The target was UPF0435 protein BLi00816/BL03111 from Bacillus licheniformis. Its site was a mostly helical surface, rich in acidic residues, with a tyrosine, a methionine and several lysines among them. The binder was an antibody Fv. Every structure and every change in binding described here was computed, not measured.

Target sequence: MSDQKTAELNKMIEEISQKLNMLNIGVIKAEDFSNEKLEDLEYLHQMVMKKKSFSPSEMQAIAEELAALRK

Starting design: VH: QVQLVQSGAEVKKPGSSVKVSCKASGGIFIASPFHWVRQAPGQGLEWMGIIDDVRDKTYYNQRFKGRVTITADESTSTAYMELSSLRSEDTAVYYCARRGGGLRGRLLMSVWGQGTLVTVSS VL: DIVMTQTPLSLSVTPGQPASISCRSSQSLLSSNGNTYLHWYLQKPGQSPQLLIYEVSNRASGVPDRFSGSGSGTDFTLKISRVEAEDVGVYYCMQNLGYLSTFGQGTKLEIK

Structure prediction before any mutation:
Amino acid sequence: MSDQKTAELNKMIEEISQKLNMLNIGVIKAEDFSNEKLEDLEYLHQMVMKKKSFSPSEMQAIAEELAALRK
Amino acid sequence: QVQLVQSGAEVKKPGSSVKVSCKASGGIFIASPFHWVRQAPGQGLEWMGIIDDVRDKTYYNQRFKGRVTITADESTSTAYMELSSLRSEDTAVYYCARRGGGLRGRLLMSVWGQGTLVTVSS
Amino acid sequence: DIVMTQTPLSLSVTPGQPASISCRSSQSLLSSNGNTYLHWYLQKPGQSPQLLIYEVSNRASGVPDRFSGSGSGTDFTLKISRVEAEDVGVYYCMQNLGYLSTFGQGTKLEIK
């Protein structure tokens, strides 16, 4: 993964965290994701940025998906 | 677990249109890509198209020559497939499919609807 | 369009014996992200298709370990180490490298 791609992915993770008001900013980093998972992360980011608001159950589901992508 | 429930069987005359619905339920997820796949009696699976509302993309199998229109309504978690100018060879079971839980393999067809039989006859 | 070609189209197997189904794509299914977008589906009689194997070799939830997938690039194989009665149906390979998905013709598996 290139340095430019790493910076892009860390920005996506930060934007997800900020929009969902997640308390663990900085716990999840681009380095936690393999190349095979990057498209799924980008899709998750676009989904989160497009939606105006989230229920608590939606927030929980998104957090679980983000964590699952690292593994 | 996401479940896909499709509208009921239909009998149509040649030249008319049919619109099949596919409602996602039991899931918490916002819009996800929906595929439509059909199967004529005794035949294999034929992919018809996909809608991805997250990326604002809709693609169709060119074999249908613009007769198919796929739409989605995020507020009701429902996808639709409309097939126009029906012919007898359009008699088939029509399936919707999408990914289930998780976002890994976002274009994967891991959850399928029960199928909708559309019969086109005079 | 990416053409998916399955062989054989029909297979009759004695219970307990192995079975093997081949699938060839007209283009490589390897993405620049390192994933290979080749999947296998089983349609049992009277049922909707079900996902069996995704991304070449990963078994879907609940799929017995007697099912395995392998291959790369354009050539892929589904193997059943010991065929059982519940394995009857039609097996399809499918690609979704991009938004345009393509199924193979299907392989009907029957028990002798």

Numbering runs sequentially along each chain and follows no antibody scheme. At the start, CDR-H2 sat against target Tyr43, Gln46 and Lys50, with CDR-H1 alongside at target Met47. CDR-H3 reached target Glu39 and Glu65, and CDR-L1 met target Glu36. Each step was made on the best design so far, the incumbent, and compared with it.

## Step 1: Heavy-chain 54 and 56

Introducing heavy-chain V54Y and D56T gave much looser predicted binding. In CDR-H2, Val54 had rested against target Tyr43, Gln46 and Met47, and Asp56 had formed a salt bridge with target Lys50. The variant could not be placed reliably, so its contacts were unknown. Crowding by the ring, loss of the charge pair or both may have been responsible. Neither edit was kept.

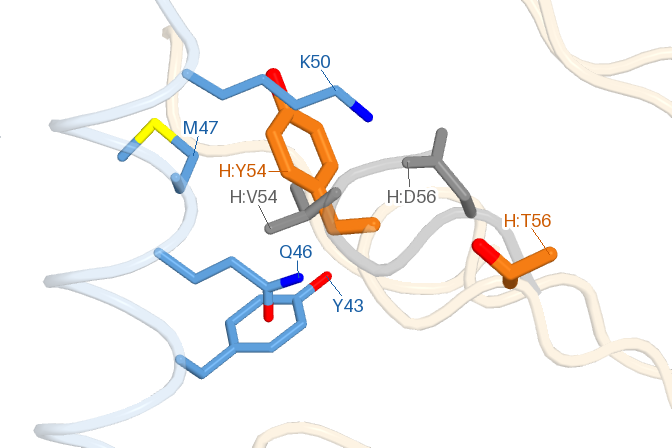
Heavy-chain V54Y and D56T beside target Tyr43, Gln46, Met47 and Lys50, with old side chains gray, new ones orange and target residues blue. These views use one predicted model apiece and draw its polar contacts as dashes; the text counts only contacts that most of the models share.

## Step 2: Heavy-chain 103 and light-chain 33

With heavy-chain L103P and light-chain N33R, predicted binding held steady. The proline gave up the leucine's contacts with target Leu44 and Glu65. The arginine formed a salt bridge with target Glu42 but approached the like charge of target Lys5. Gains and losses may have cancelled, and the starting design remained the incumbent.

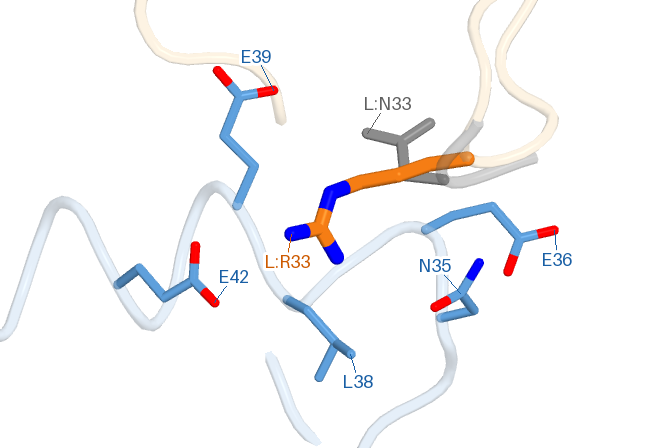
Light-chain N33R with target Asn35, Glu36, Leu38, Glu39 and Glu42.

## Step 3: Heavy-chain 102

When heavy-chain G102I was made, binding was expected to be comparable. This CDR-H3 position exchanged a backbone hydrogen bond to target Glu65 for packing against target Ala61, Ile62 and Glu65. Neighbouring heavy-chain Leu103 also lost its bond to that glutamate, so the added packing perhaps only repaid the polar losses. The edit was set aside.

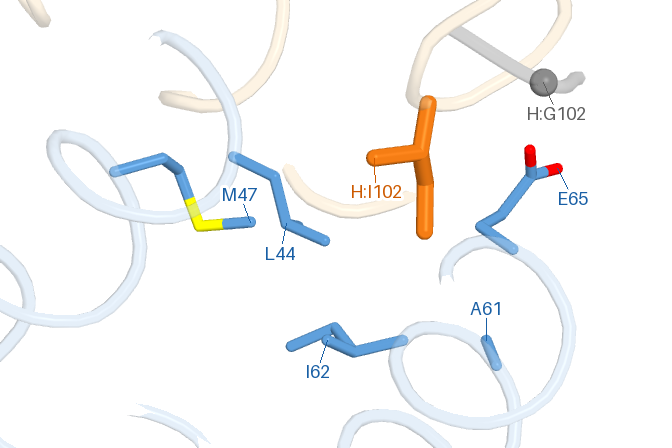
Heavy-chain G102I near target Ala61, Ile62 and Glu65, with the old binder overlaid on the new pose.

## Step 4: Heavy-chain 30 and 104

The computed outcome of heavy-chain I30V and R104G was essentially no change. In CDR-H1, the valine reached target Leu44 and Ile62 as well as Met47, the isoleucine's partner. The removed arginine had only grazed the target, but heavy-chain Leu103 beside it lost its contacts, while heavy-chain Arg99 paired with target Asp40. The incumbent stood.

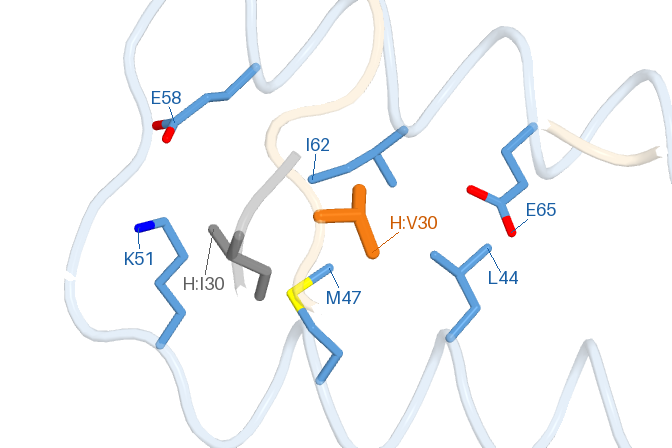
Heavy-chain I30V among target Leu44, Met47 and Ile62.

## Step 5: Heavy-chain 102 and light-chain 33

Heavy-chain G102H with light-chain N33Y had a favorable predicted effect on binding. Both positions had previously bonded to the target through their backbones. The histidine now lay against target Glu64, while the tyrosine spread over target Leu38, Glu39 and Glu42 and hydrogen-bonded to the last. Target Glu39 gained a hydrogen bond from light-chain Tyr37 and lost its salt bridge with heavy-chain Arg55.

Polar rings plausibly suited this surface because they can cover the carbon stems of glutamates and donate hydrogen bonds to their tips. Neither edit could be credited alone, and both entered the new incumbent.

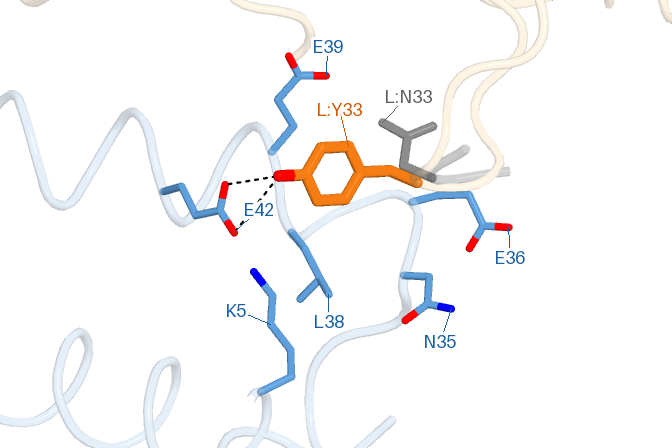
Light-chain N33Y beside target Glu36, Leu38, Glu39 and Glu42.

## Step 6: Heavy-chain 101

Introducing heavy-chain G101S left modelled binding steady. The glycine had no consistent target contact and the serine only brushed target Glu65, apparently too little to matter. The glycine stayed.

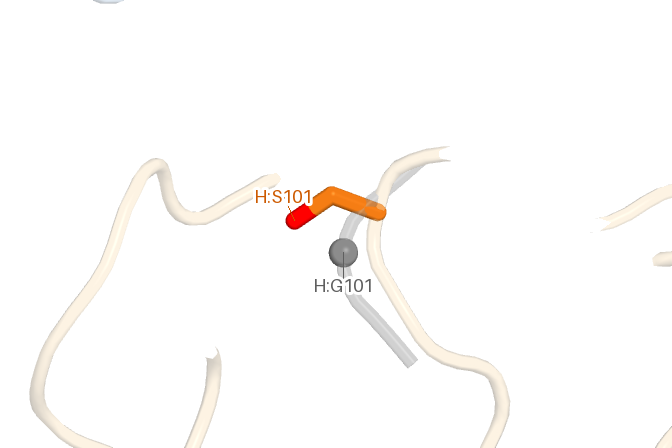
Heavy-chain G101S, with no target residue near enough to be drawn.

## Step 7: Heavy-chain 54

With heavy-chain V54W, predicted binding weakened. The tryptophan left the valine's seat on target Tyr43, Gln46 and Met47 and engaged target Lys50 instead. That lysine lost both its backbone hydrogen bond from heavy-chain Asp53 and its salt bridge with heavy-chain Asp56. Together with step 1, this suggested that a bulky, rigid ring fitted poorly here and disturbed the surrounding loop. The valine was retained.

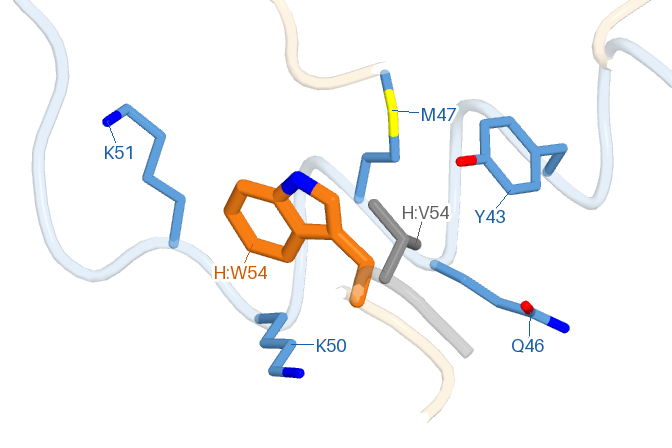
Heavy-chain V54W with target Tyr43, Gln46, Met47, Lys50 and Lys51.

## Step 8: Heavy-chain 55 and light-chain 35

When heavy-chain R55S and light-chain N35F were made, binding was expected to be far poorer. The arginine had lain along target Tyr43 and Gln46, hydrogen-bonding to the latter, whereas the short serine scarcely reached either. The phenylalanine still touched target Glu36 but could not reproduce the asparagine's hydrogen bond to its backbone. Heavy-chain Pro33 also came away from target Tyr43. Either edit could have driven the loss, and both were dropped.

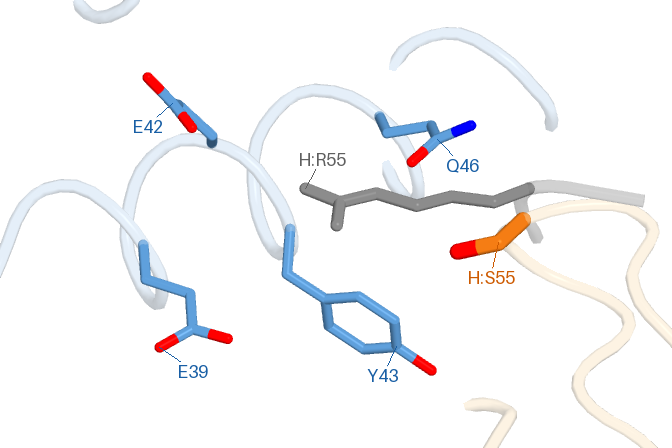
Heavy-chain R55S near target Glu39, Glu42, Tyr43 and Gln46.

## Step 9: Heavy-chain 30

The predicted outcome of heavy-chain I30L was no real change. The isoleucine had packed against target Met47 and Ala61, while the leucine only skimmed target Tyr43 and Met47. A new salt bridge from heavy-chain framework Glu74 to target Lys51 may have compensated. The edit was not carried forward.

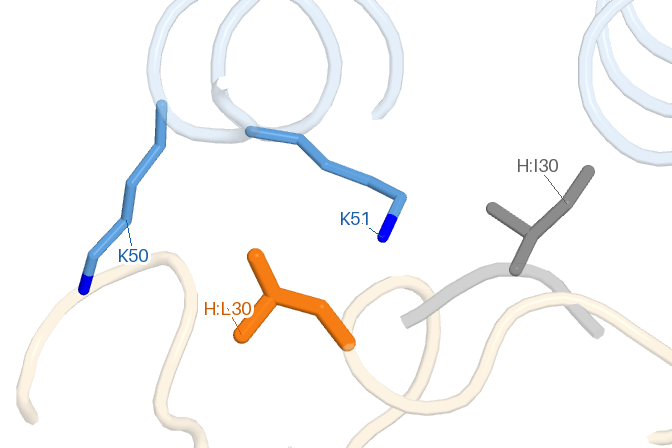
Heavy-chain I30L near target Lys50 and Lys51, with the old binder overlaid on the new pose.

## Step 10: Heavy-chain 31

Heavy-chain A31M was computed to be neutral for binding. The longer side chain turned a glancing contact with target Met47 into packing, and the contacts did not explain why this brought no benefit. The alanine stayed.

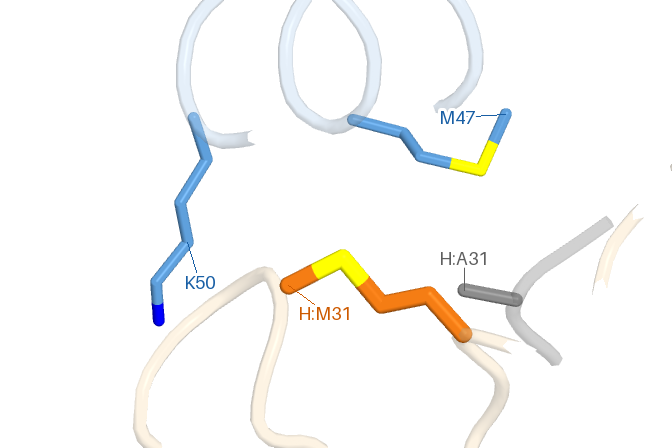
Heavy-chain A31M beside target Met47 and Lys50.

## Step 11: Heavy-chain 32

Introducing heavy-chain S32T gave steady predicted binding. Serine and threonine both sat at the fringe of target Tyr43, and the extra methyl group found no new partner. The incumbent was unchanged.

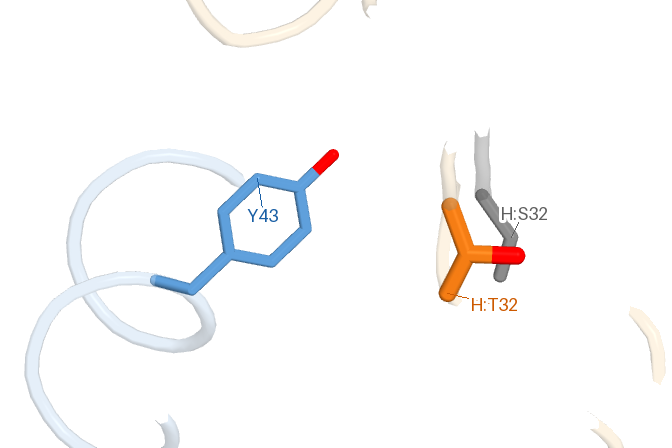
Heavy-chain S32T next to target Tyr43.

## Step 12: Heavy-chain 53 and 54

With heavy-chain D53Q and V54M, modelled binding held level. The methionine preserved the valine's packing on target Tyr43, Gln46 and Met47 and extended to target Lys50, taking over the backbone hydrogen bond that the glutamine no longer made. A flexible side chain thus seemed tolerable where rings had fared badly. Neither edit was adopted.

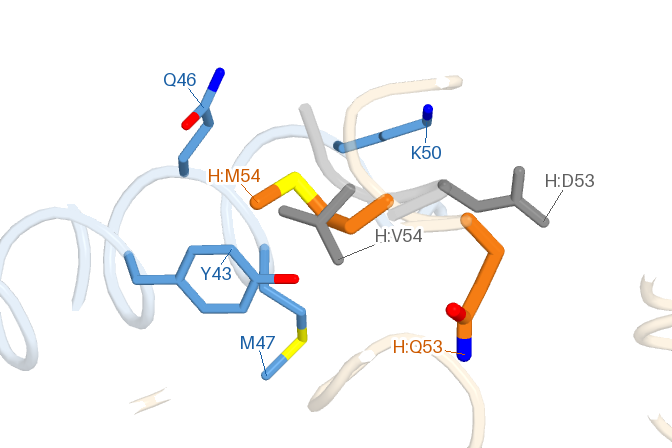
Heavy-chain V54M and D53Q with target Tyr43, Gln46, Met47 and Lys50.

## Step 13: Heavy-chain 104 and light-chain 33

When heavy-chain R104P and light-chain Y33R were made, binding was predicted to be comparable. The proline traded a marginal contact with target Asp40 for packing against target Lys37. The light-chain arginine formed salt bridges with target Glu39 and Glu42, but surrendered the tyrosine's contact with target Leu38 and again approached target Lys5. As in step 2, that repulsion may have offset some of the attraction. The incumbent stood.

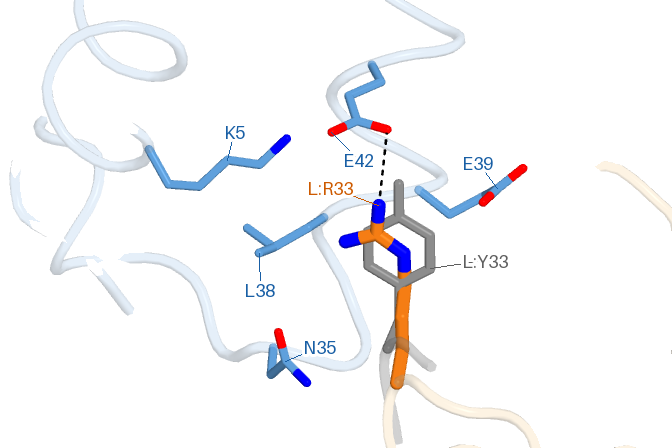
Light-chain Y33R among target Lys5, Asn35, Leu38, Glu39 and Glu42.

## Step 14: Heavy-chain 55

The computed outcome of heavy-chain R55Y was an improvement. The tyrosine packed against target Tyr43 and Gln46 as the arginine had, though without the hydrogen bond, and heavy-chain Ile30 gained contact with target Glu65. The arginine's salt bridge had already gone in step 5, so a neutral, less flexible ring may have covered the same surface at a lower cost in desolvation and ordering. The edit joined the incumbent.

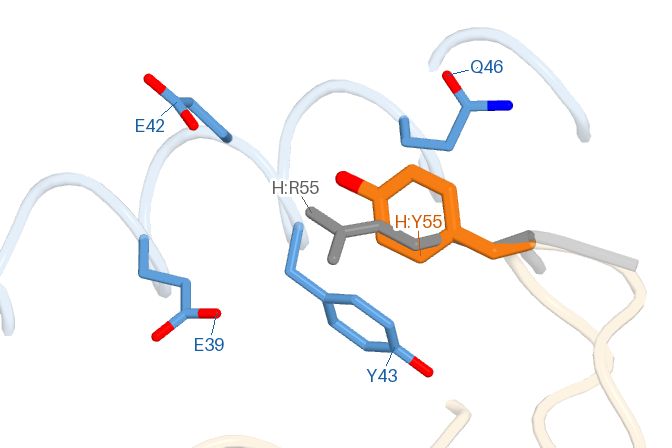
Heavy-chain R55Y near target Glu39, Glu42, Tyr43 and Gln46.

## Step 15: Heavy-chain 53 and 106

Heavy-chain D53L with R106F was predicted to be favorable for binding. The leucine kept the aspartate's backbone hydrogen bond to target Lys50. In CDR-H3, the phenylalanine replaced a salt bridge to target Glu39 with packing, while retaining contact with target Tyr43 and a backbone bond to target Asp40. Elsewhere, heavy-chain Ile28 gained target Met47, Lys51 and Glu58, as heavy-chain Ile30 left target Ala61, Ile62 and Glu65.

Another ring beside target Tyr43 was a plausible source of the gain, but its share could not be separated from the leucine's. Both edits were carried forward.

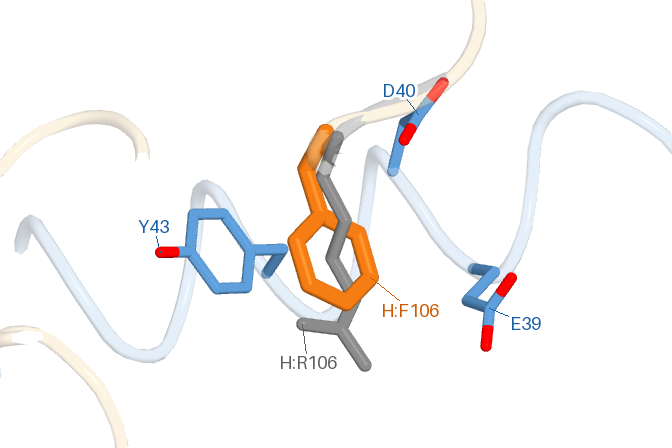
Heavy-chain R106F with target Glu39, Asp40 and Tyr43.

## Step 16: Heavy-chain 55 and 102

Introducing heavy-chain Y55R and H102P left predicted binding about the same. The arginine recovered its hydrogen bond to target Gln46. The proline stayed against target Glu65 and Ala68 but lacked the histidine's hydrogen bond to the former and its contact with target Glu64. The contacts did not explain why reversing step 14 cost so little, and the tyrosine's advantage may have depended on its surroundings. Neither edit was kept.

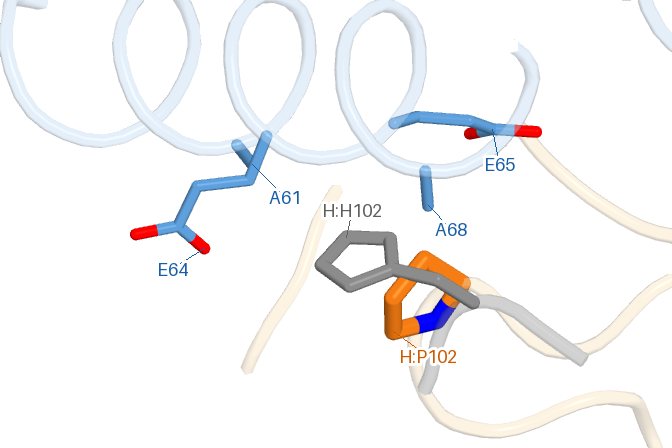
Heavy-chain H102P beside target Ala61, Glu64, Glu65 and Ala68.

## The resulting design

The best design was the incumbent from step 15, carrying heavy-chain D53L, R55Y, G102H and R106F and light-chain N33Y. Its predicted binding was far better than that of the start, and its interface was modelled with confidence.

Final design: VH: QVQLVQSGAEVKKPGSSVKVSCKASGGIFIASPFHWVRQAPGQGLEWMGIIDLVYDKTYYNQRFKGRVTITADESTSTAYMELSSLRSEDTAVYYCARRGGHLRGFLLMSVWGQGTLVTVSS VL: DIVMTQTPLSLSVTPGQPASISCRSSQSLLSSYGNTYLHWYLQKPGQSPQLLIYEVSNRASGVPDRFSGSGSGTDFTLKISRVEAEDVGVYYCMQNLGYLSTFGQGTKLEIK

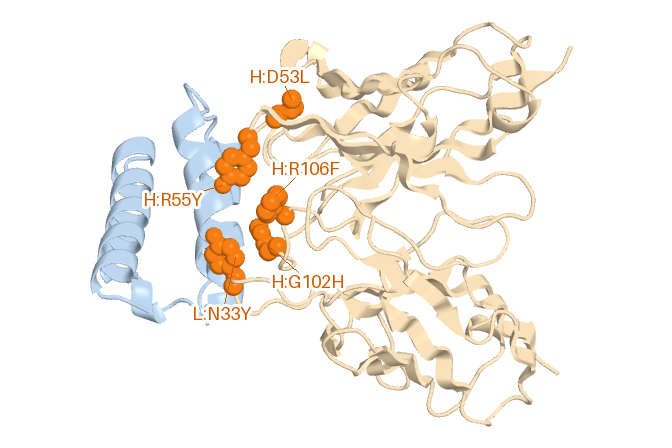
The whole final complex, with the target pale blue, the binder pale orange and side chains that differ from the start as orange spheres.

## What the target wanted

The predictions favored packing around target Tyr43, Gln46 and Met47, with a compact valine at heavy-chain 54 and aromatic rings at heavy-chain 55 and 106. On the acidic flanks they favored polar rings: light-chain Tyr33 at target Glu42 and heavy-chain His102 at target Glu65. Only heavy-chain Tyr55 showed its benefit as a single edit, and paired variants without it, or without either polar ring, sometimes did as well.

Polar contacts framed this packing in the final model. Heavy-chain Asp56, Glu74 and Arg99 paired with target Lys50, Lys51 and Glu65 respectively, the CDR-H3 backbone bonded to target Asp40, and light-chain Asn35 and Tyr37 bonded to target Glu36 and Glu39. Aliphatic CDR-H1 residues covered target Met47, although the edits tried at heavy-chain 30 to 32 brought no gain.

Despite the site's acidity, no step that introduced an arginine improved predicted binding. The predictions argued most clearly against a large aromatic residue at heavy-chain 54. On the less certain evidence of paired edits, they also discouraged shrinking heavy-chain 55 to serine, removing the charge of heavy-chain Asp56, or giving up the hydrogen bond of light-chain Asn35.